Client: What surface does this nanobody cover on its target, a PqqD family protein from Myxococcia?

Target: MSTETSTQHYRVDPHARFRVMDDEGIFVLQDAGEVLVVNEVGAFIVEQLKAEHSLDEVITSITERYAVDAERARLDASSLVAELLRAGAITRS

Starting nanobody: QVQLQESGGGLVQAGGSLRLSCAASGTDVSLNPMGWYRQAPGKQREWVAGILPDGSTDYADFVKGRFTISRDNAKNTVFLQMNSLKPEDTAVYYCNRYNPFFKNGPGPWGKGTQVTVSS

Modelled complex:
Amino acid sequence: MSTETSTQHYRVDPHARFRVMDDEGIFVLQDAGEVLVVNEVGAFIVEQLKAEHSLDEVITSITERYAVDAERARLDASSLVAELLRAGAITRS
Amino acid sequence: QVQLQESGGGLVQAGGSLRLSCAASGTDVSLNPMGWYRQAPGKQREWVAGILPDGSTDYADFVKGRFTISRDNAKNTVFLQMNSLKPEDTAVYYCNRYNPFFKNGPGPWGKGTQVTVSS
């Protein structure tokens, strides 16, 4: 079932820290001591989620800002969100 | 839970070839983007190659033309064929799920498989 669909909101997990540095997004996962790095587009996605935009709104913003078609943007952004959830970097809100 | 078992590494002379394997469980390699990563001593883990559910592939610039990612969906296994190996390719190689927006890849990670290329 698709709990990562259009109306879902997310936030950075309370046990993670997120910063943008040199256009990249850096998560520090405090419990595991691991660092995840996302590129410029990934950082943009996380910043939009932090600004309380839904996943659908984020996908629309990606297609408007970058040269990526909507179907590909949806697949890649949804996959990124799923991976960040699994890693404990973000949580549903 | 995702579990990943890498194998196929070893010692090889420059110019040689190796084929790495990644047996996955807890994720379906036919439905999820999968990738290979590597980590040399003292360096950050870096992405090497990716394969999407539709079968399309992508490669880091430093390996284009030399490495080929593939999969066997029936065995739930991902492969990395490495040709024309260089000493710079020496690293522990890992597989994992792949997303084009990650630079150092998600976890969890397997033990990896050591590739050592002698000059």

Consultant: It covers a strand edge and the neighboring helices, using its CDR3 loop. Numbering runs sequentially along each chain. Every structure and binding outcome here is predicted, not measured.

Client: Take the nanobody's arginine 97 to lysine, in CDR3.

Consultant: Arg97 forms a salt bridge with target Glu83 and lies against the like-charged Arg86. Predicted binding is weaker with lysine. The bridge survives and nanobody Pro106 gains target Leu36, but nanobody Asn99 and Pro100 lose contacts with target Asp76, so arginine may help position the loop.

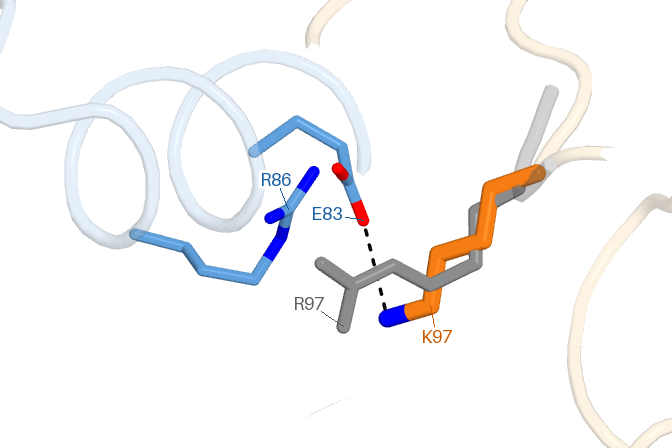
Arginine 97 to lysine beside Glu83 and Arg86, with the old side chain gray, the new one orange and target residues blue. Dashes in these pictures mark polar contacts in a single prediction; the description keeps to bonds found in a majority of the models.

Client: What about glycine 107 to aspartate, further along CDR3?

Consultant: The Gly107 backbone hydrogen-bonds to target Arg86. This swap is predicted to destabilize the complex severely, and no reliable pose emerges. Repulsion from target Glu83 is one possible cause.

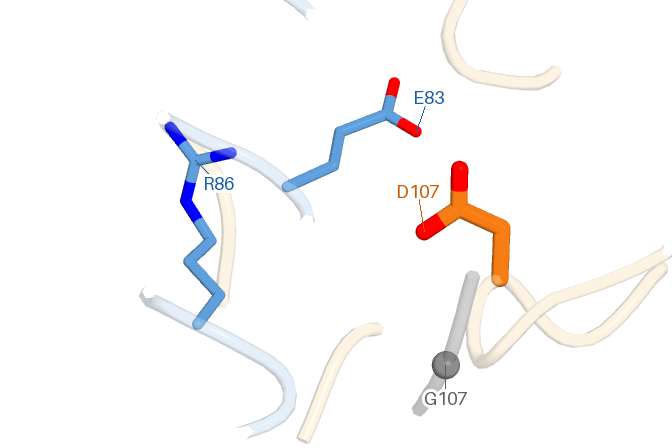
Glycine 107 to aspartate, with target Glu83 and Arg86.

Client: And glycine 107 to valine?

Consultant: Starting from that same bond to Arg86, predicted binding is about unchanged. Valine grazes target Glu34, Leu36, Arg86 and Ala87, while nanobody Asn99 loses its hydrogen bond to target Ser79. A side chain evidently fits, which suggests aspartate's trouble is its charge.

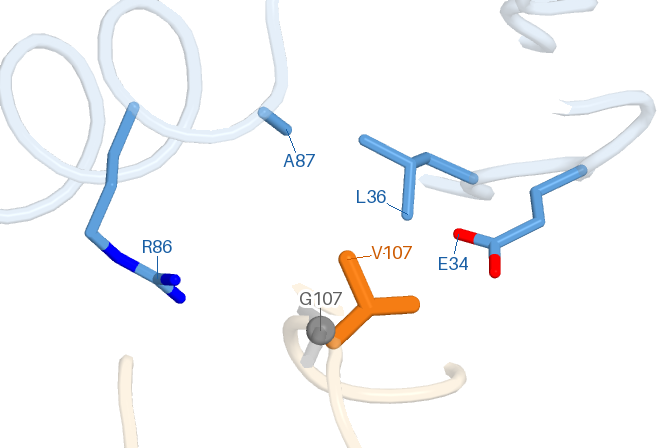
Glycine 107 to valine, with target Glu34, Leu36, Arg86 and Ala87.

Client: How does phenylalanine 102 to alanine fare?

Consultant: This CDR3 ring rests on target Leu36, Val38, Leu80, Glu83 and Leu84. The variant underperforms in silico and has no dependable pose. A methyl group is probably too little for that largely hydrophobic patch.

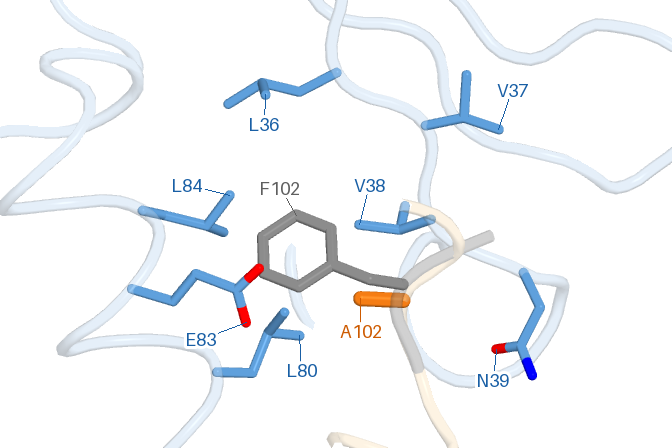
Phenylalanine 102 to alanine, with target Leu36, Val38, Leu80 and Leu84.

Client: Next door, phenylalanine 101 to isoleucine?

Consultant: Phe101 nestles among target Val41, Gly42, Ile45, Asp76 and Leu80, and its backbone bonds to that of Asn39. Isoleucine is predicted to impair binding. It keeps the backbone bond and touches Val38, Asn39 and Leu80, but loses the other contacts, and nanobody Asn99 and Pro100 slip from Asp76. A branched side chain seems a poor substitute for a flat ring.

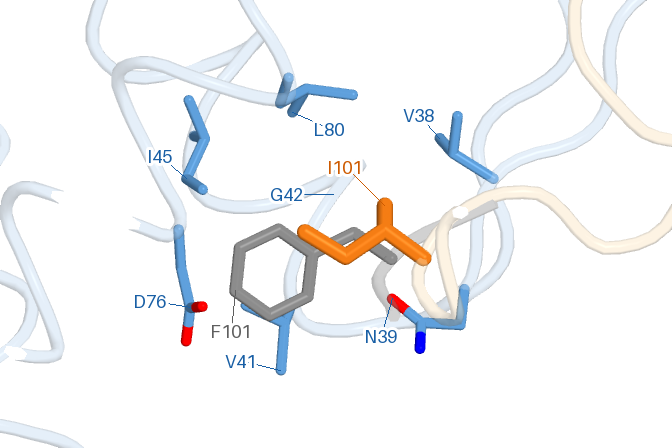
Phenylalanine 101 to isoleucine, with target Asn39, Val41, Ile45 and Leu80.

Client: And phenylalanine 101 to glutamate?

Consultant: That replaces the same ring in the pocket between the target's helices. Predicted binding is far weaker, with no trustworthy pose. Burying a negative charge beside target Asp76 is probably costly.

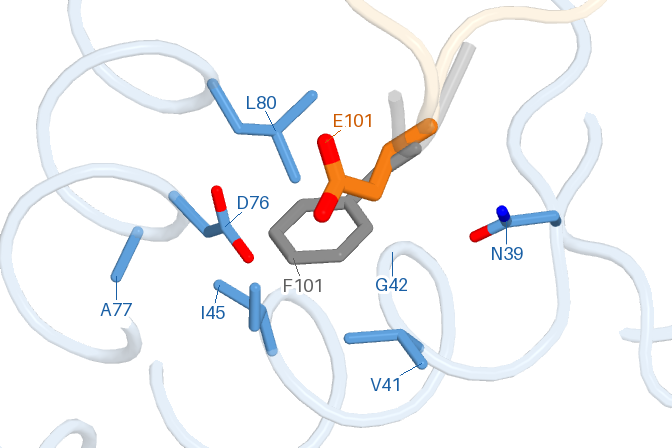
Phenylalanine 101 to glutamate, with target Val41, Ile45, Asp76 and Leu80.

Client: What happens with lysine 103 to aspartate?

Consultant: Lys103, in CDR3, makes a salt bridge with target Glu24, touches Val37 and Asn39, and pairs backbones with Val37. Aspartate is predicted to impair binding greatly. The model settles on no convincing arrangement, plausibly because the new acid repels Glu24.

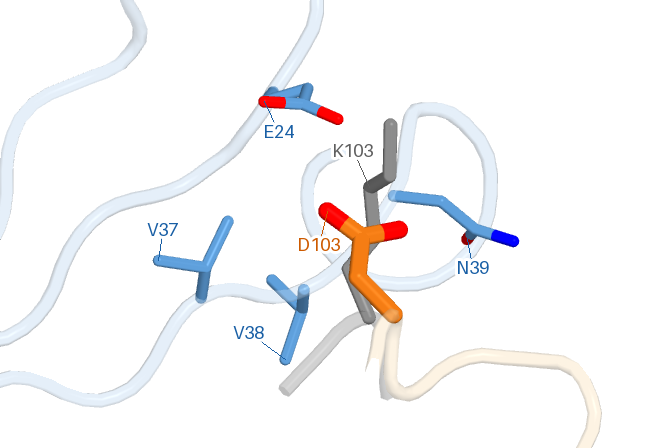
Lysine 103 to aspartate, with target Glu24, Val37 and Asn39.

Client: Consider phenylalanine 102 to leucine.

Consultant: The ring covers the target patch around Leu36, Val38 and Leu80. This variant outperforms the start in silico and becomes the incumbent. Leucine only brushes target Leu36, Val37, Val38, Leu80 and Glu83, so contacts don't explain the gain. Perhaps a medium hydrophobe fits more easily than phenylalanine while covering more than alanine.

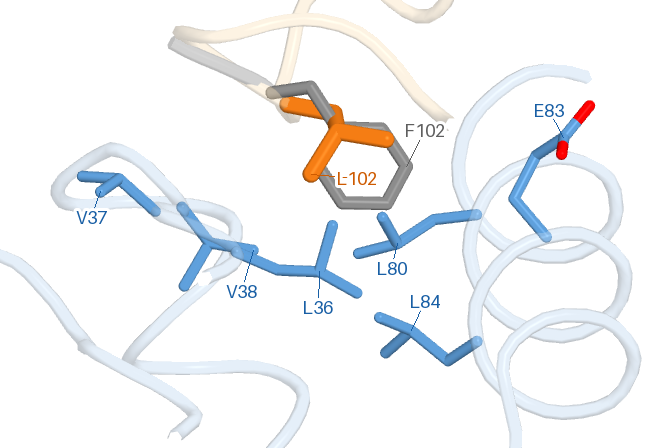
Phenylalanine 102 to leucine, with target Leu36, Val38, Leu80 and Glu83.

Client: On that incumbent, lysine 103 to glycine?

Consultant: Lysine supplies the bridge to target Glu24 and the backbone bond to Val37. Predicted binding holds about level, so the incumbent stays. Only the backbone bond remains at this position, and nanobody Phe101 loses some contact with target Asn39. The bridge looks dispensable, so aspartate probably suffers from repulsion.

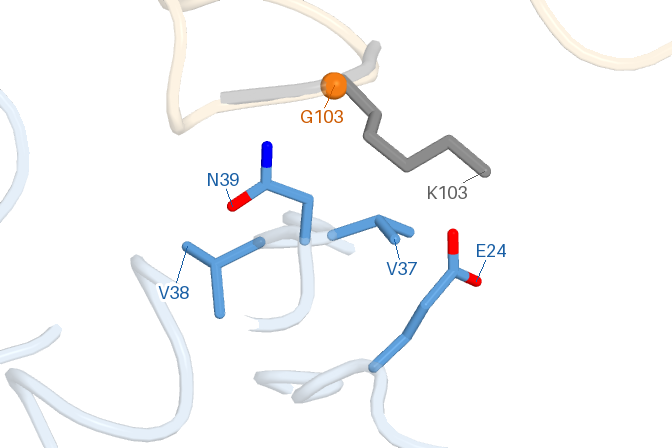
Lysine 103 to glycine, with target Glu24, Val37 and Asn39.

Client: How about proline 106 to glutamate?

Consultant: Pro106, in CDR3, leans on target Glu83. The swap is predicted to destabilize the complex. Glutamate still touches Glu83, putting like charges together, which is the likely cost, along with proline's lost rigidity. Nearby, nanobody Asn104 loses its packing against target Val37.

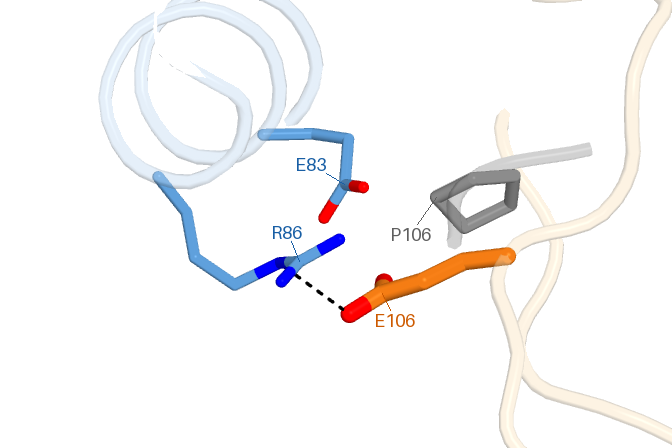
Proline 106 to glutamate, with target Glu83 and Arg86.

Client: And phenylalanine 101 to histidine?

Consultant: In the incumbent, Phe101 touches target Asn39, Val41, Gly42, Ile45, Asp76 and Leu80. Histidine performs about equally in silico and is not carried forward. It keeps the backbone bond and Val41 contact, loses Gly42, Ile45 and Leu80, and adds hydrogen bonds to Asn39 and Asp76. Those may offset the lost packing, and unlike isoleucine or glutamate it retains a flat ring.

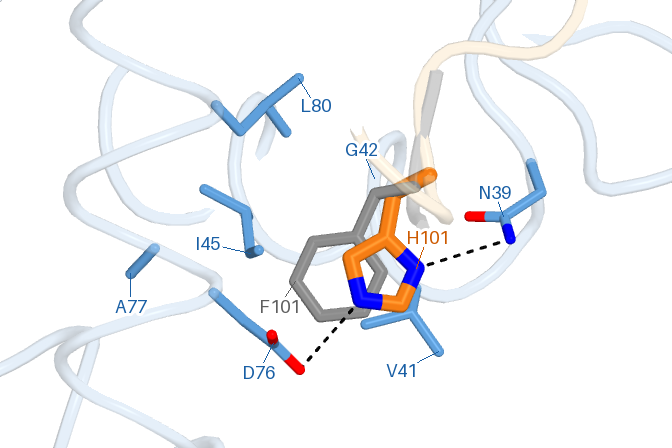
Phenylalanine 101 to histidine, with target Asn39, Val41 and Asp76.

Client: What does asparagine 99 to aspartate do?

Consultant: Asn99, in CDR3, hydrogen-bonds to target Ser79 and the Asp76 backbone, and touches Leu80. With aspartate, predicted binding is weaker. The Ser79 and Leu80 contacts persist, but the Asp76 bond goes, presumably because a carboxylate cannot donate a hydrogen to a backbone carbonyl.

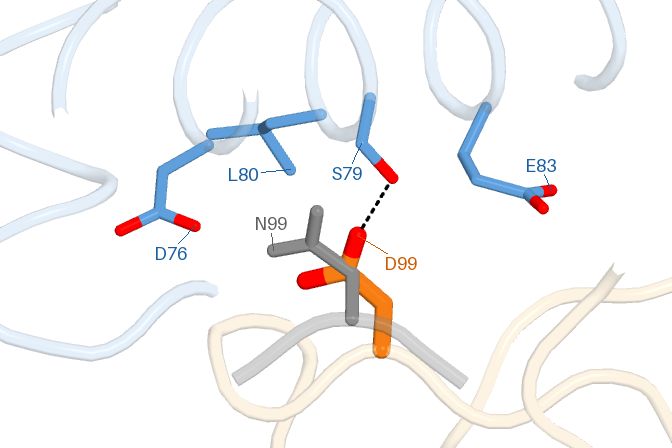
Asparagine 99 to aspartate, with target Asp76, Ser79 and Leu80.

Client: Over in CDR2, leucine 52 to tyrosine?

Consultant: Leu52 just skims target Arg72. Tyrosine is predicted to improve binding, and this variant becomes the incumbent. The ring lies against target Arg72, Leu75 and Asp76, with a hydrogen bond to Asp76, and nanobody Asp58 gains a salt bridge to Arg72. Its reach and hydroxyl probably let CDR2 grip this helix.

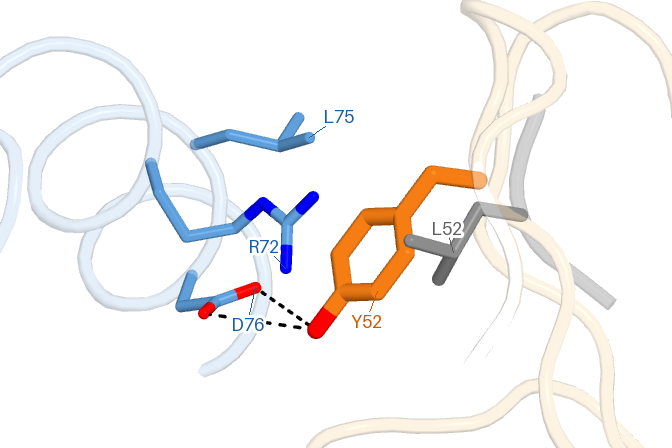
Leucine 52 to tyrosine, with target Arg72, Leu75 and Asp76.

Client: Then aspartate 58 to asparagine, also in CDR2?

Consultant: Asp58 makes that bridge to target Arg72. The swap leaves predicted binding much the same, and the incumbent stands. Asparagine has no lasting target contact, so the bridge apparently contributes little.

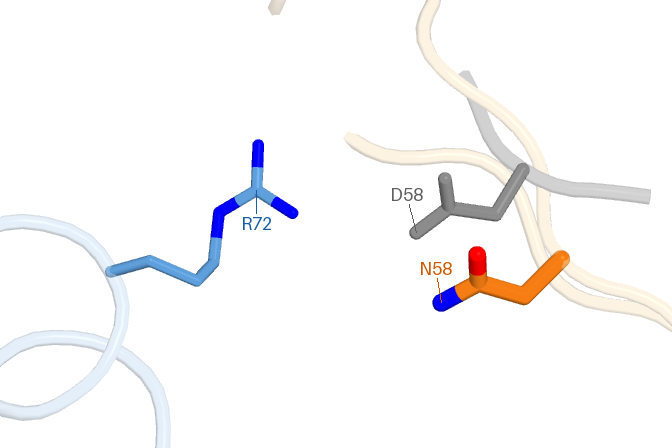
Aspartate 58 to asparagine, with target Arg72.

Client: What about tyrosine 52 to serine?

Consultant: Tyr52 spans target Arg72, Leu75 and Asp76. Serine underperforms the incumbent in silico. It makes no stable contact, and the nanobody's Asp58 bridge disappears. Its hydroxyl is presumably too close to the backbone to reach.

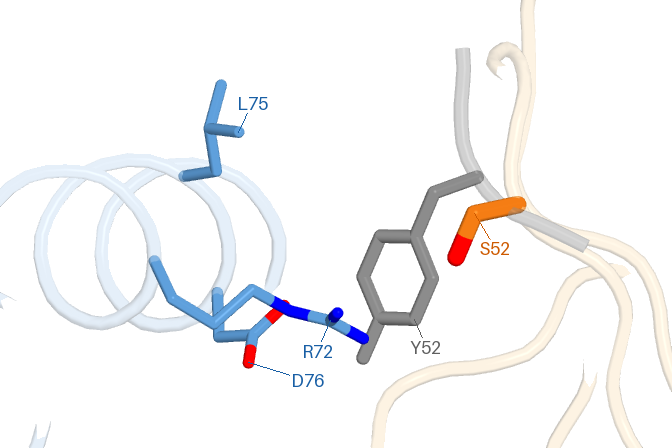
Tyrosine 52 to serine, with target Arg72, Leu75 and Asp76.

Client: And tyrosine 52 to glycine?

Consultant: This removes the ring and its hydrogen bond to target Asp76, and is predicted to impair binding. Glycine has no consistent hold on the target, and the Asp58 bridge goes again. Since that bridge seems expendable, tyrosine's own contacts are the likelier loss.

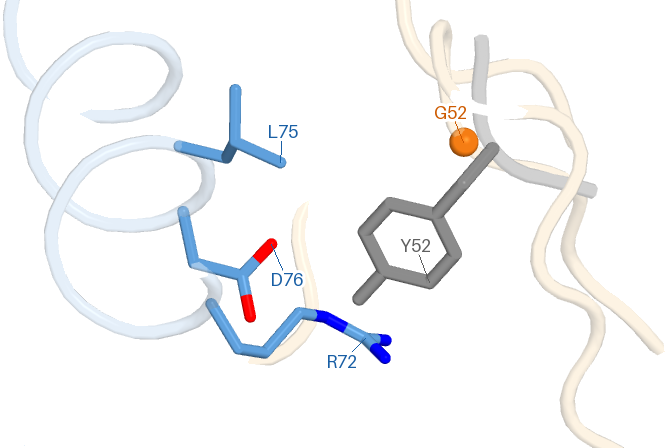
Tyrosine 52 to glycine, with target Arg72, Leu75 and Asp76.

Client: Which design comes out best overall?

Consultant: The one combining phenylalanine 102 to leucine with leucine 52 to tyrosine. Its predicted binding is far stronger than the start's, with moderate confidence in the modelled interface.

Final nanobody: QVQLQESGGGLVQAGGSLRLSCAASGTDVSLNPMGWYRQAPGKQREWVAGIYPDGSTDYADFVKGRFTISRDNAKNTVFLQMNSLKPEDTAVYYCNRYNPFLKNGPGPWGKGTQVTVSS

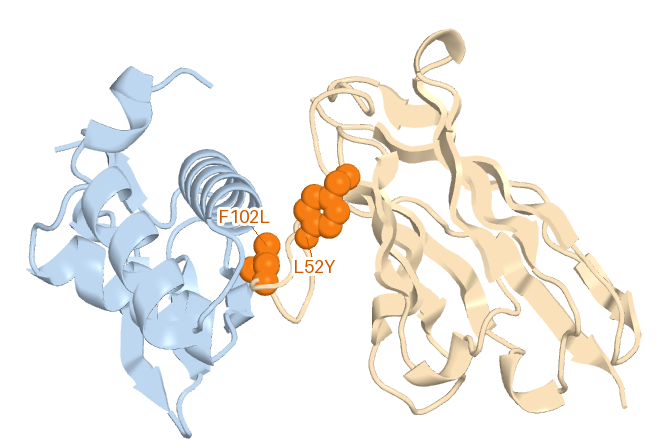
The whole final complex, with the target pale blue, the nanobody pale orange and the side chains that differ from the start as orange spheres.

Client: So what does this target want from a binder?

Consultant: The predictions favor a CDR3 that bonds to the target backbone at Val35, Val37 and Asn39 and sets a flat ring, phenylalanine or histidine, at nanobody position 101 beside target Val41 and Asp76. At 102 they favor a medium hydrophobe, leucine, over phenylalanine or alanine. They prefer arginine to lysine at 97, facing target Glu83, and asparagine's hydrogen-bond donor at 99. In CDR2 they favor tyrosine at 52, reaching target Arg72, Leu75 and Asp76.

The salt bridges from nanobody positions 58 and 103 each look optional. The predictions argue against tiny side chains at 52 and 102, isoleucine at 101, and above all new acids in CDR3, at 99, 101, 103, 106 or 107, where the loop faces the target's Glu24, Asp76 and Glu83.